# Fitting a minibinder to a DUF4595 domain

A protein surface that mixes aromatic rings, hydroxyl groups and charges poses a chemical problem: a binder must cover the nonpolar parts while replacing the hydrogen bonds that polar groups make with water. Here that surface belongs to a DUF4595 domain-containing protein from Bacteroidaceae, and the binder is a 71-residue helical miniprotein. All structures and outcomes below are computed, and none has been measured.

Target sequence: MKQTRLYLSILFLLSLVAACNKDEEETENRTKLLTVTETTGSGSEKVTTKQEFAFNNELLQKHTTTQTYTDLWLEAKYTHTIATQLSYEPGKVIITDEAGNESTYIMDDEGRATSCTRNEPGGNIRTYTFSYSTSEDGILTGIKENINGKPYSEITITFLQEGTISISESSNNYQNTFIASTNSAYPGISNTMSRLPWLFLAERYPLSLHTEALYANILGAPLPILPGRLDIEGSDEITTYSYSADKNGYIIDCAGRTSVSSGRSWSRYVQYAYTSY

Starting binder: MRVSRYWRRRFGAFQLLIEALQEAKREVLEENGGFNEAVKKELRKRLEELFEEYKKLEIDEKFEEEFFGEE

Predicted starting complex, target first:
Amino acid sequence: MKQTRLYLSILFLLSLVAACNKDEEETENRTKLLTVTETTGSGSEKVTTKQEFAFNNELLQKHTTTQTYTDLWLEAKYTHTIATQLSYEPGKVIITDEAGNESTYIMDDEGRATSCTRNEPGGNIRTYTFSYSTSEDGILTGIKENINGKPYSEITITFLQEGTISISESSNNYQNTFIASTNSAYPGISNTMSRLPWLFLAERYPLSLHTEALYANILGAPLPILPGRLDIEGSDEITTYSYSADKNGYIIDCAGRTSVSSGRSWSRYVQYAYTSY
Amino acid sequence: MRVSRYWRRRFGAFQLLIEALQEAKREVLEENGGFNEAVKKELRKRLEELFEEYKKLEIDEKFEEEFFGEE
């Protein structure tokens, strides 16, 4: 074999290895959410809620939630687990839970759901339309819910000034407006590495029926900064959020404290764990 | 101790068991003015009764999840 021909073949193979290494390096450096754990307790009682995330080929496949009640004084422990499966098809994501609810998301070319139909075992059919910002890199700005063809609920998210987000909700004759703030007094945290759903918004009805879709990143881009403070218009209720991150910028916990002018307050503490750590 | 409406919607009958236990504990402590072995025995009895009731609710978890999950 001539030396020139072998040399060119080696150069071609080295070129392929370089391209593969770039792709492998990007894949190998991607950290995935593994668990979200929240514990609440009073006296001898504790309730632990642990969410577990199973990814395959960068796609969320399964979401498992386990709630454990313990009472150390009574020597009691009870556990319950629910599981939800995600199935990916061209232009579609199907999410099915163990209760028999089936949510079918219709996807656009940007990988964001434009609509969802949720069939419930009791015969209710819920339909959703989702809206996204054109100026905020496709962040979710709205969700509308119909139940059996009739309008039922809506959330609208408006980006006002830098660090301020208005969240309007309505359902039946019910309406509220929340103001989320991030500033030097309430700095929030960068979410560019973790890309977590913001807990307040993810737990707000009707988005609370789309938890797996939020963690699967099919409802647009997450907020680039998770807010440090939440106010409710017409209410004295204030919530503050304190976060910490690891050295790589991944959010590892969130401490929320809610208070009202009557002096009542309550706290929550949420921990996040990731693969490859 | 509070469990959010979000988790109530997701856990259905298990969340009902937790709430019933917490309420029963509060009631027994109020009636007896504190913790002692008689109170512990009573609460263990209530726990066993509620747990057996929870097992029955597992059969109908879908219906109760839908009922308590609606806002």
């Amino acid at each position: 074999m001539k030396q020139t021909r072998l040399y060119l073949s080696i150069l071609f193979l080295l070129s392929l290895v370089a391209a593969c290494n770039k792709d492998e390096e990007e894949t190998e450096n991607r950290t995935k959410l593994l668990t979200v754990t929240e514990t609440t307790g009073s006296g001898s009682e504790k309730v632990t809620t642990k969410q577990e995330f199973a990814f395959n080929n960068e796609l969320l496949q399964k979401h498992t939630t386990t709630q454990t009640y313990t009472d150390l004084w009574l020597e009691a422990k009870y556990t319950h687990t629910i599981a939800t499966q995600l199935s990916y098809e061209p232009g579609k994501v199907i999410i099915t839970d163990e209760a028999g609810n089936e949510s079918t998301y219709i996807m656009d070319d940007e990988g964001r759901a434009t609509s969802c139909t949720r069939n419930e075992p009791g015969g209710n059919i819920r339909t959703y339309t989702f809206s996204y910002s054109t100026s905020e890199d496709g962040i979710l700005t709205g969700i509308k819910e119909n139940i059996n063809g009739k309008p039922y609920s809506e959330i609208t998210i408006t980006f006002l000034q830098e660090g301020t987000i208005s969240i309007s909700e309505s359902s039946n004759n019910y309406q509220n407006t929340f103001i989320a703030s991030t500033n030097s007094a309430y700095p929030g945290i960068s979410n560019t590495m973790s890309r977590l759903p913001w807990l307040f918004l993810a737990e707000r009805y009707p988005l609370s029926l789309h938890t797996e879709a939020l963690y699967a990143n099919i409802l647009g881009a997450p907020l680039p900064i998770l807010p440090g403070r939440l106010d409710i218009e017409g209410s004295d209720e204030i919530t503050t959020y304190s976060y910490s991150a690891d050295k790589n910028g991944y959010i590892i916990d969130c401490a929320g404290r809610t208070s009202v002018s009557s002096g009542r307050s309550w706290s929550r503490y949420v921990q996040y764990a990731y693969t490859s750590y | 101790m509070r469990v959010s409406r979000y988790w109530r919607r997701r856990f259905g009958a298990f969340q009902l068991l937790i709430e019933a236990l917490q309420e029963a504990k509060r009631e027994v402590l109020e009636e007896n003015g504190g913790f002692n072995e008689a109170v512990k025995k009573e609460l263990r009895k209530r726990l066993e009764e509620l747990f057996e009731e929870y097992k029955k609710l597992e059969i109908d978890e879908k219906f109760e999840e839908e009922f308590f999950g609606e806002e």

Each mutant is made from, and compared with, the best design so far, called the template.

## The flanking helices and the tail

The first mutant combines Leu43 to Arg, in helix 3, with Lys62 to Gly, in the C-terminal tail. Leu43 rests against the target's Trp73 and Leu74, while Lys62 has no lasting contact. With these mutations, the binder is predicted to bind less tightly. No reliable binding geometry emerges. A charge may suit that nonpolar patch poorly, though the flexible glycine could also be responsible.

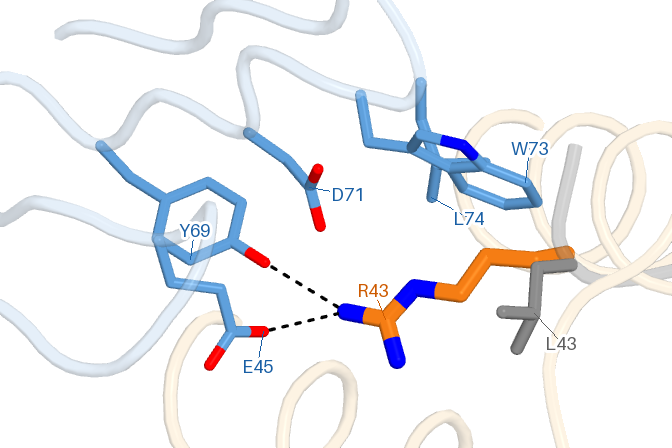
Leu43 to Arg near target Tyr69, Trp73 and Leu74, with the old side chain gray, the new one orange and target residues blue. Dashes in these pictures mark polar contacts in a single prediction; some don't hold up in repeat predictions, and the text doesn't count them.

Next, Trp7 to Gln accompanies Arg44 to Lys. Trp7, in helix 1, covers target Thr49, Gln51 and Thr65; Arg44 bonds to the target's Leu74 backbone and pairs with its Glu75. In the modelled complex, this mutant binds about as favorably as the template. The binder repositions, with Gln7 grazing target Glu203 and Lys44 hydrogen-bonding to the Glu75 backbone. New contacts, including binder Phe11 with target Thr49, may offset the losses. The template stays.

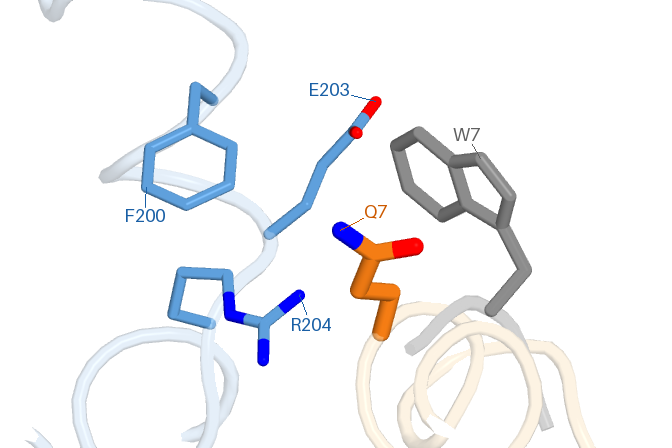
Trp7 to Gln near target Phe200, Glu203 and Arg204, with the old binder superimposed on the new pose.

Glu71 to Ser changes the binder's last residue, which only brushes target Tyr205. The predicted result is essentially unaltered binding. Ser71 makes a backbone hydrogen bond to target Tyr152, but a chain end probably contributes little, and the mutation is not kept.

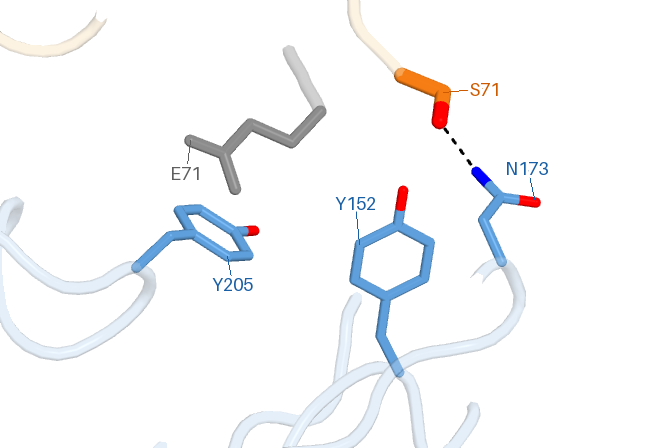
Glu71 to Ser near target Tyr152, Asn173 and Tyr205.

Glu48 to Asp, in helix 3, comes with Phe68 to Glu, in the tail. Neither original residue touches the target consistently. Against the template, the pair is predicted to win on binding. Asp48 hydrogen-bonds to target Tyr78 through both backbone and side chain, while Glu68 skims target Tyr152 and Tyr205. The shorter acid may be better placed, although the credit cannot be divided. Both mutations enter the template.

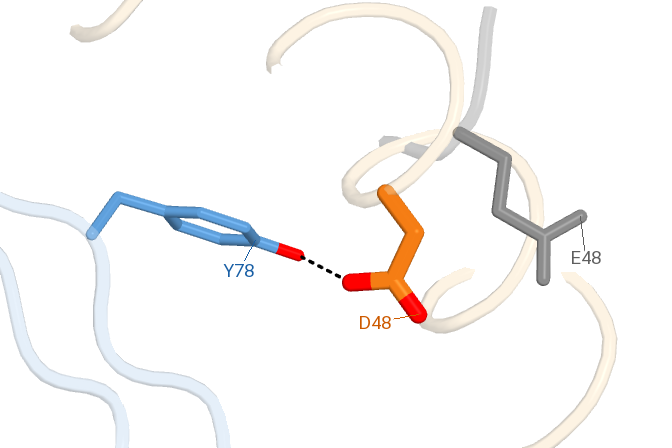
Glu48 to Asp beside target Tyr78.

## The strand surface and its adjoining loop

Phe11 to Ser removes a ring that lies between helices 1 and 2 and covers target Thr65, Thr66, Gln67, His80 and Ile82. Predicted binding deteriorates. Ser11 only just reaches Gln67, and the binder moves. Serine is presumably too small to cover this stretch of sheet.

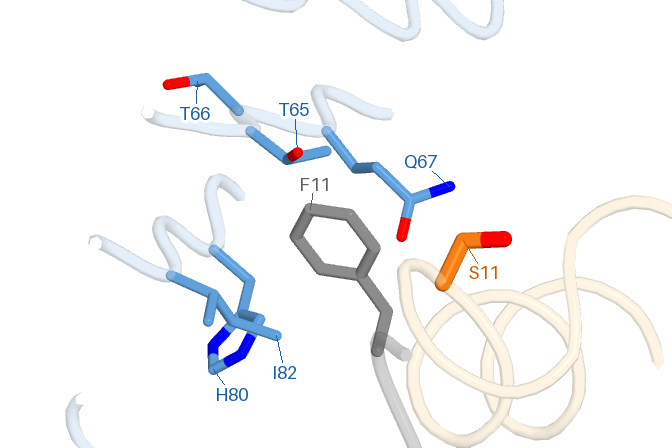
Phe11 to Ser near target Thr65, Gln67, His80 and Ile82.

Arg9 to Lys is paired with Phe14 to His. Arg9 grazes target Leu209, whereas Phe14, in helix 2, sits against target Gln67, Tyr78, Thr79 and His80. The mutant's modelled grip loosens greatly, and no dependable placement is found. A smaller, more polar ring at 14 is the likelier cause, but Lys9 cannot be excluded.

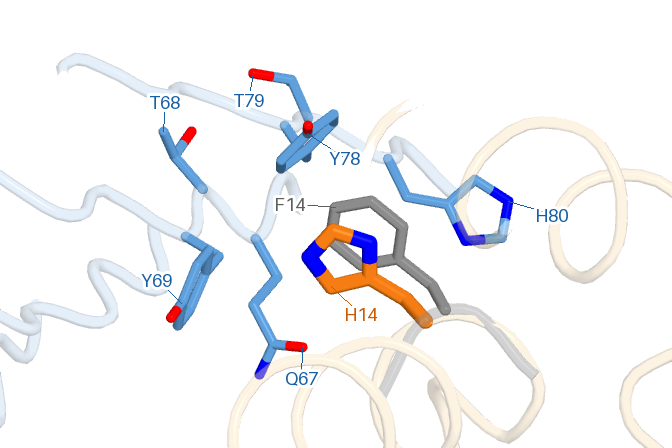
Phe14 to His near target Gln67, Tyr78, Thr79 and His80.

Phe51 to Tyr adds a hydroxyl to a helix 3 ring that leans on target Tyr78. With this mutation, the binder is predicted to bind far more tightly. Tyr51 keeps that contact and hydrogen-bonds to the target's Thr79 backbone. The pose adjusts, bringing binder Arg10 onto target Ile82 and binder Glu61 onto His80 and Ile82. The hydroxyl probably satisfies a free backbone group without sacrificing packing. This mutant becomes the template.

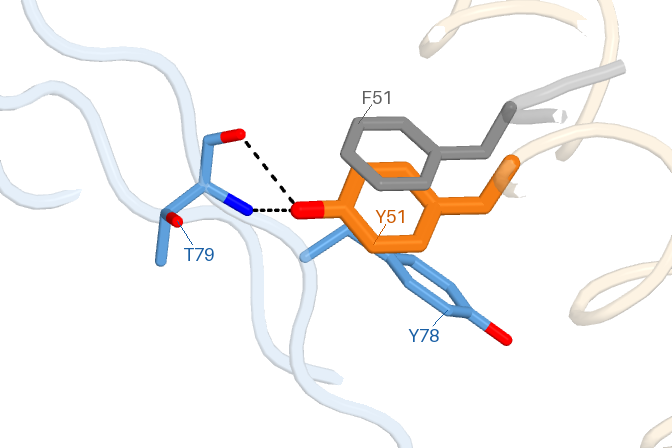
Phe51 to Tyr beside target Tyr78 and Thr79.

Leu21 to Gln alters a helix 2 residue touching target Tyr69 and Tyr78. In the computed complex, the mutant binds much less favorably. Gln21 retains only Tyr78, suggesting that a polar amide is a poor substitute for hydrocarbon against these two rings.

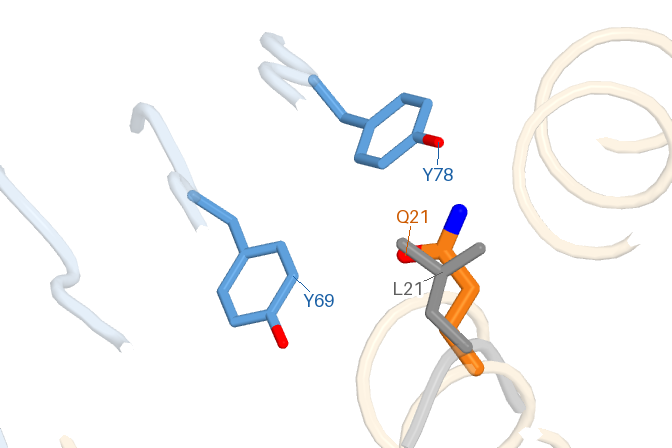
Leu21 to Gln beside target Tyr69 and Tyr78.

Lys25 to Trp, one turn farther along, replaces a residue that forms salt bridges with target Glu45 and Asp71. The prediction is much weaker binding. Trp25 lies against target Trp73 and Leu74, but this packing apparently cannot repay the loss of a positive charge between two acids.

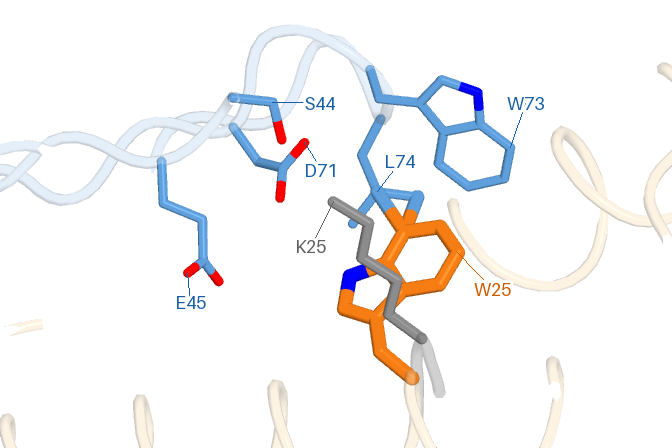
Lys25 to Trp near target Glu45, Asp71, Trp73 and Leu74.

## The tail and the helical face

Glu65 to Thr shortens a tail residue that lies against target Tyr205. The mutant is predicted to lose to the template by a wide margin. Thr65 of the binder merely grazes target Glu120, and binder Glu61 leaves target His80 and Ile82. The short, branched side chain may unsettle the surrounding tail.

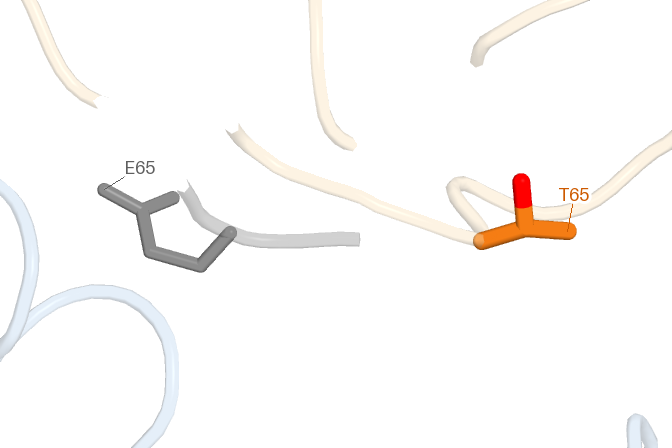
Glu65 to Thr, with the old binder superimposed on the new pose and no target residue near enough to draw.

Gln22 to Leu, in helix 2, changes a residue that hydrogen-bonds to target Glu45. Predicted binding improves. Leu22 packs against target Tyr69, binder Ile18 reaches target Val47, and the tail gains backbone hydrogen bonds to target Arg126 and Tyr152. Covering a ring is plausibly worth more here than a hydrogen bond that water can replace. Leu22 joins the template.

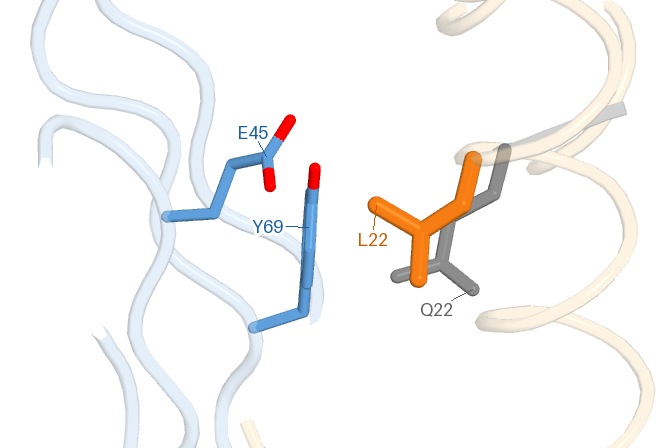
Gln22 to Leu beside target Glu45 and Tyr69.

Leu21 to Met is combined with Tyr54 to Phe. Leu21 contacts the target's Tyr69 and Tyr78, while Tyr54, in helix 3, both packs against and hydrogen-bonds to target His80. The computed grip loosens. Both replacements preserve their packing, but the His80 hydrogen bond disappears, as do some contacts of binder Lys40 and Glu65. The missing hydroxyl or methionine's flexibility could be to blame.

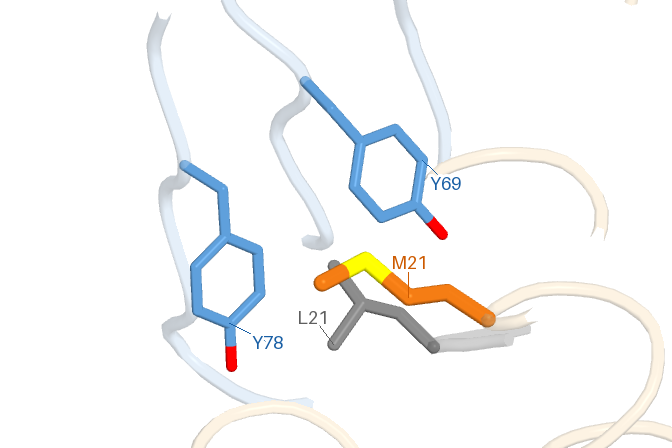
Leu21 to Met beside target Tyr69 and Tyr78.

Glu61 to Arg reverses the charge of a tail residue resting on target His80 and Ile82. With this mutation, the binder is expected to bind far less tightly. Arg61 meets target Ala99 instead, and binder Phe63 and Glu65 lose contacts. The longer, positive side chain seems to displace the tail.

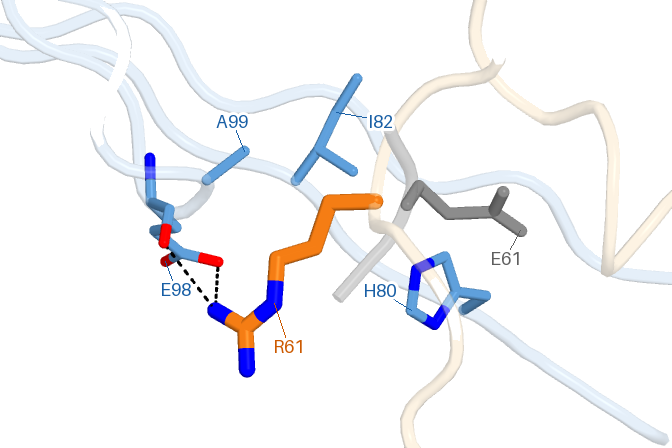
Glu61 to Arg near target His80, Ile82, Glu98 and Ala99.

## The N-terminal segment and the sheet

Trp7 to Gln now appears with Leu47 to Phe. Trp7 covers target Thr49, Gln51 and Thr65, and Leu47, in helix 3, touches target Leu74 and Tyr78. In the modelled complex, this mutant binds far less favorably. Gln7 finds no stable partner, Phe47 keeps only Leu74, and the shifted binder loses the hydrogen bond from its Tyr51. Lost packing at 7 and crowding at 47 may both contribute.

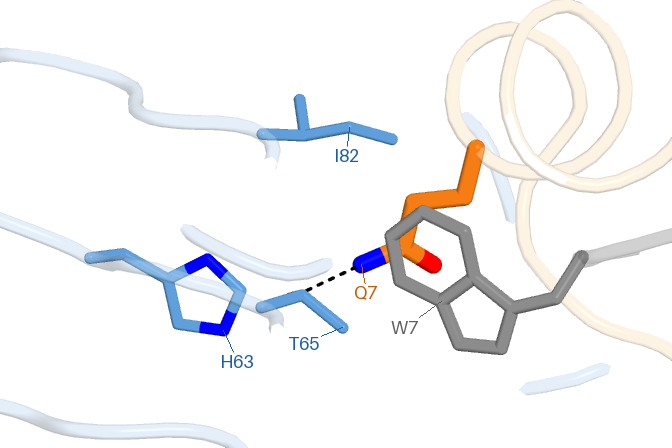
Trp7 to Gln near target His63, Thr65 and Ile82, with the old binder superimposed on the new pose.

Val3 to Phe enlarges an N-terminal residue touching target Val47. The predicted result is much weaker binding. Phe3 still touches Val47, so the local contacts do not explain the drop. Elsewhere, binder Arg10 and Glu61 leave target Ile82, perhaps because the ring disturbs the fit.

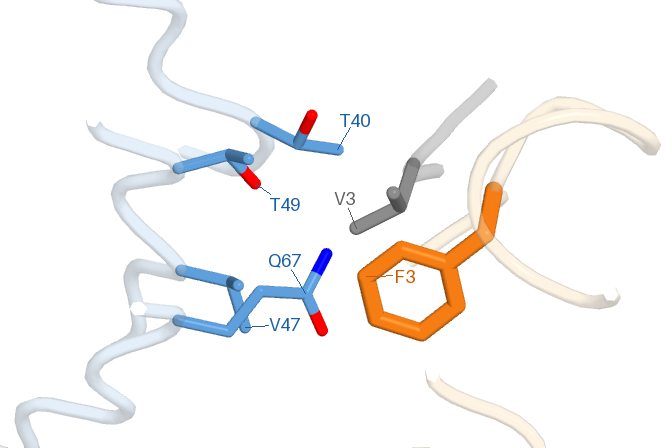
Val3 to Phe near target Thr40, Val47, Thr49 and Gln67.

Trp7 to Gln alone again replaces the ring over target Thr49, Gln51 and Thr65. It is predicted to lose to the template. Gln7 hydrogen-bonds to target Glu38 and Thr49 but packs only against Thr49. Broad coverage seems preferable in this template, although the earlier tie, obtained alongside Lys44, suggests that the cost depends on context.

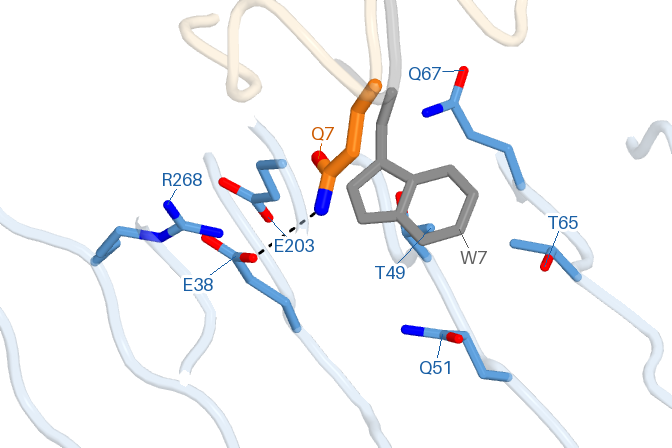
Trp7 to Gln near target Glu38, Thr49, Gln51 and Thr65.

Phe14 to Tyr is paired with Phe67 to Ile. Phe14 contacts target Gln67, Tyr78, Thr79 and His80; Phe67, in the tail, lies among target Tyr152, Glu169, Ser171, Tyr174 and Tyr205. Predicted binding deteriorates sharply. The pose changes, and Tyr14 hydrogen-bonds to the Tyr78 backbone but packs only on His80, while Ile67 has no lasting contact. Either loss of aromatic packing could account for the result.

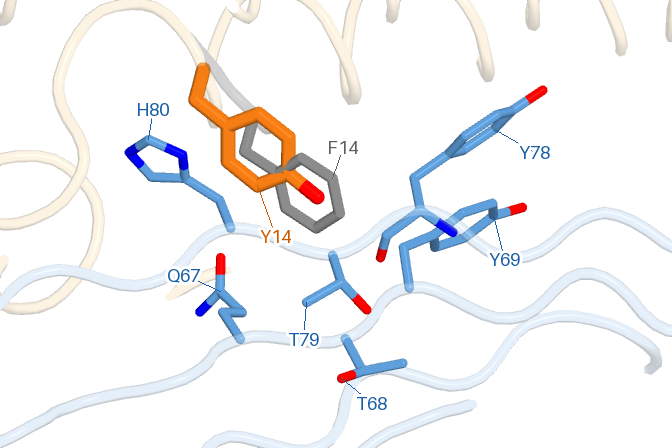
Phe14 to Tyr near target Gln67, Tyr78, Thr79 and His80.

## The whole interface

The best design carries Gln22 to Leu, Glu48 to Asp, Phe51 to Tyr and Phe68 to Glu. Its interface is confidently modelled, and it is predicted to bind far better than the starting binder.

Final binder: MRVSRYWRRRFGAFQLLIEALLEAKREVLEENGGFNEAVKKELRKRLDELYEEYKKLEIDEKFEEEFEGEE

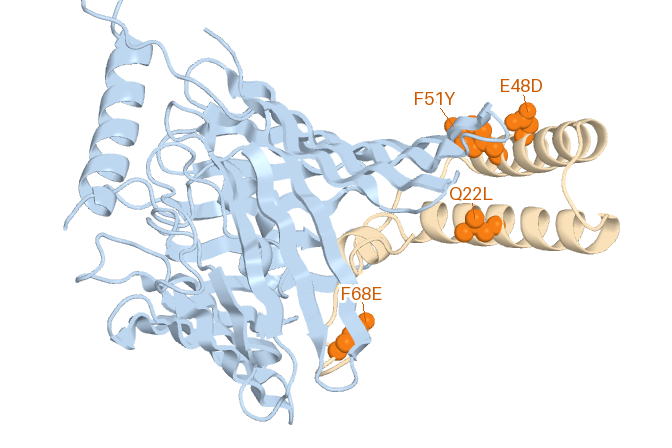
The final complex, with the target pale blue, the binder pale orange and the side chains that differ from the start as orange spheres.

The predictions favor large rings at binder positions 7, 11 and 14 over the target's strands, and leucines at 21 and 22 against its Tyr69. They favor Tyr51, which packs on target Tyr78 while bonding to the Thr79 backbone, and a positive residue at 25 between target Glu45 and Asp71. In the tail, they favor Glu61 against target His80 and Ile82, and Glu65 against Tyr205. Support for the binder's Phe14, Leu43, Leu47, Asp48, Tyr54 and Phe67 is less direct, coming from double mutants.

The changes to avoid, on these predictions, are small or polar replacements at 7, 11 and 21, a bulky ring at 3, loss of the charge at 25, arginine at 61 and threonine at 65. New hydrogen bonds appear most useful when they leave the existing packing intact.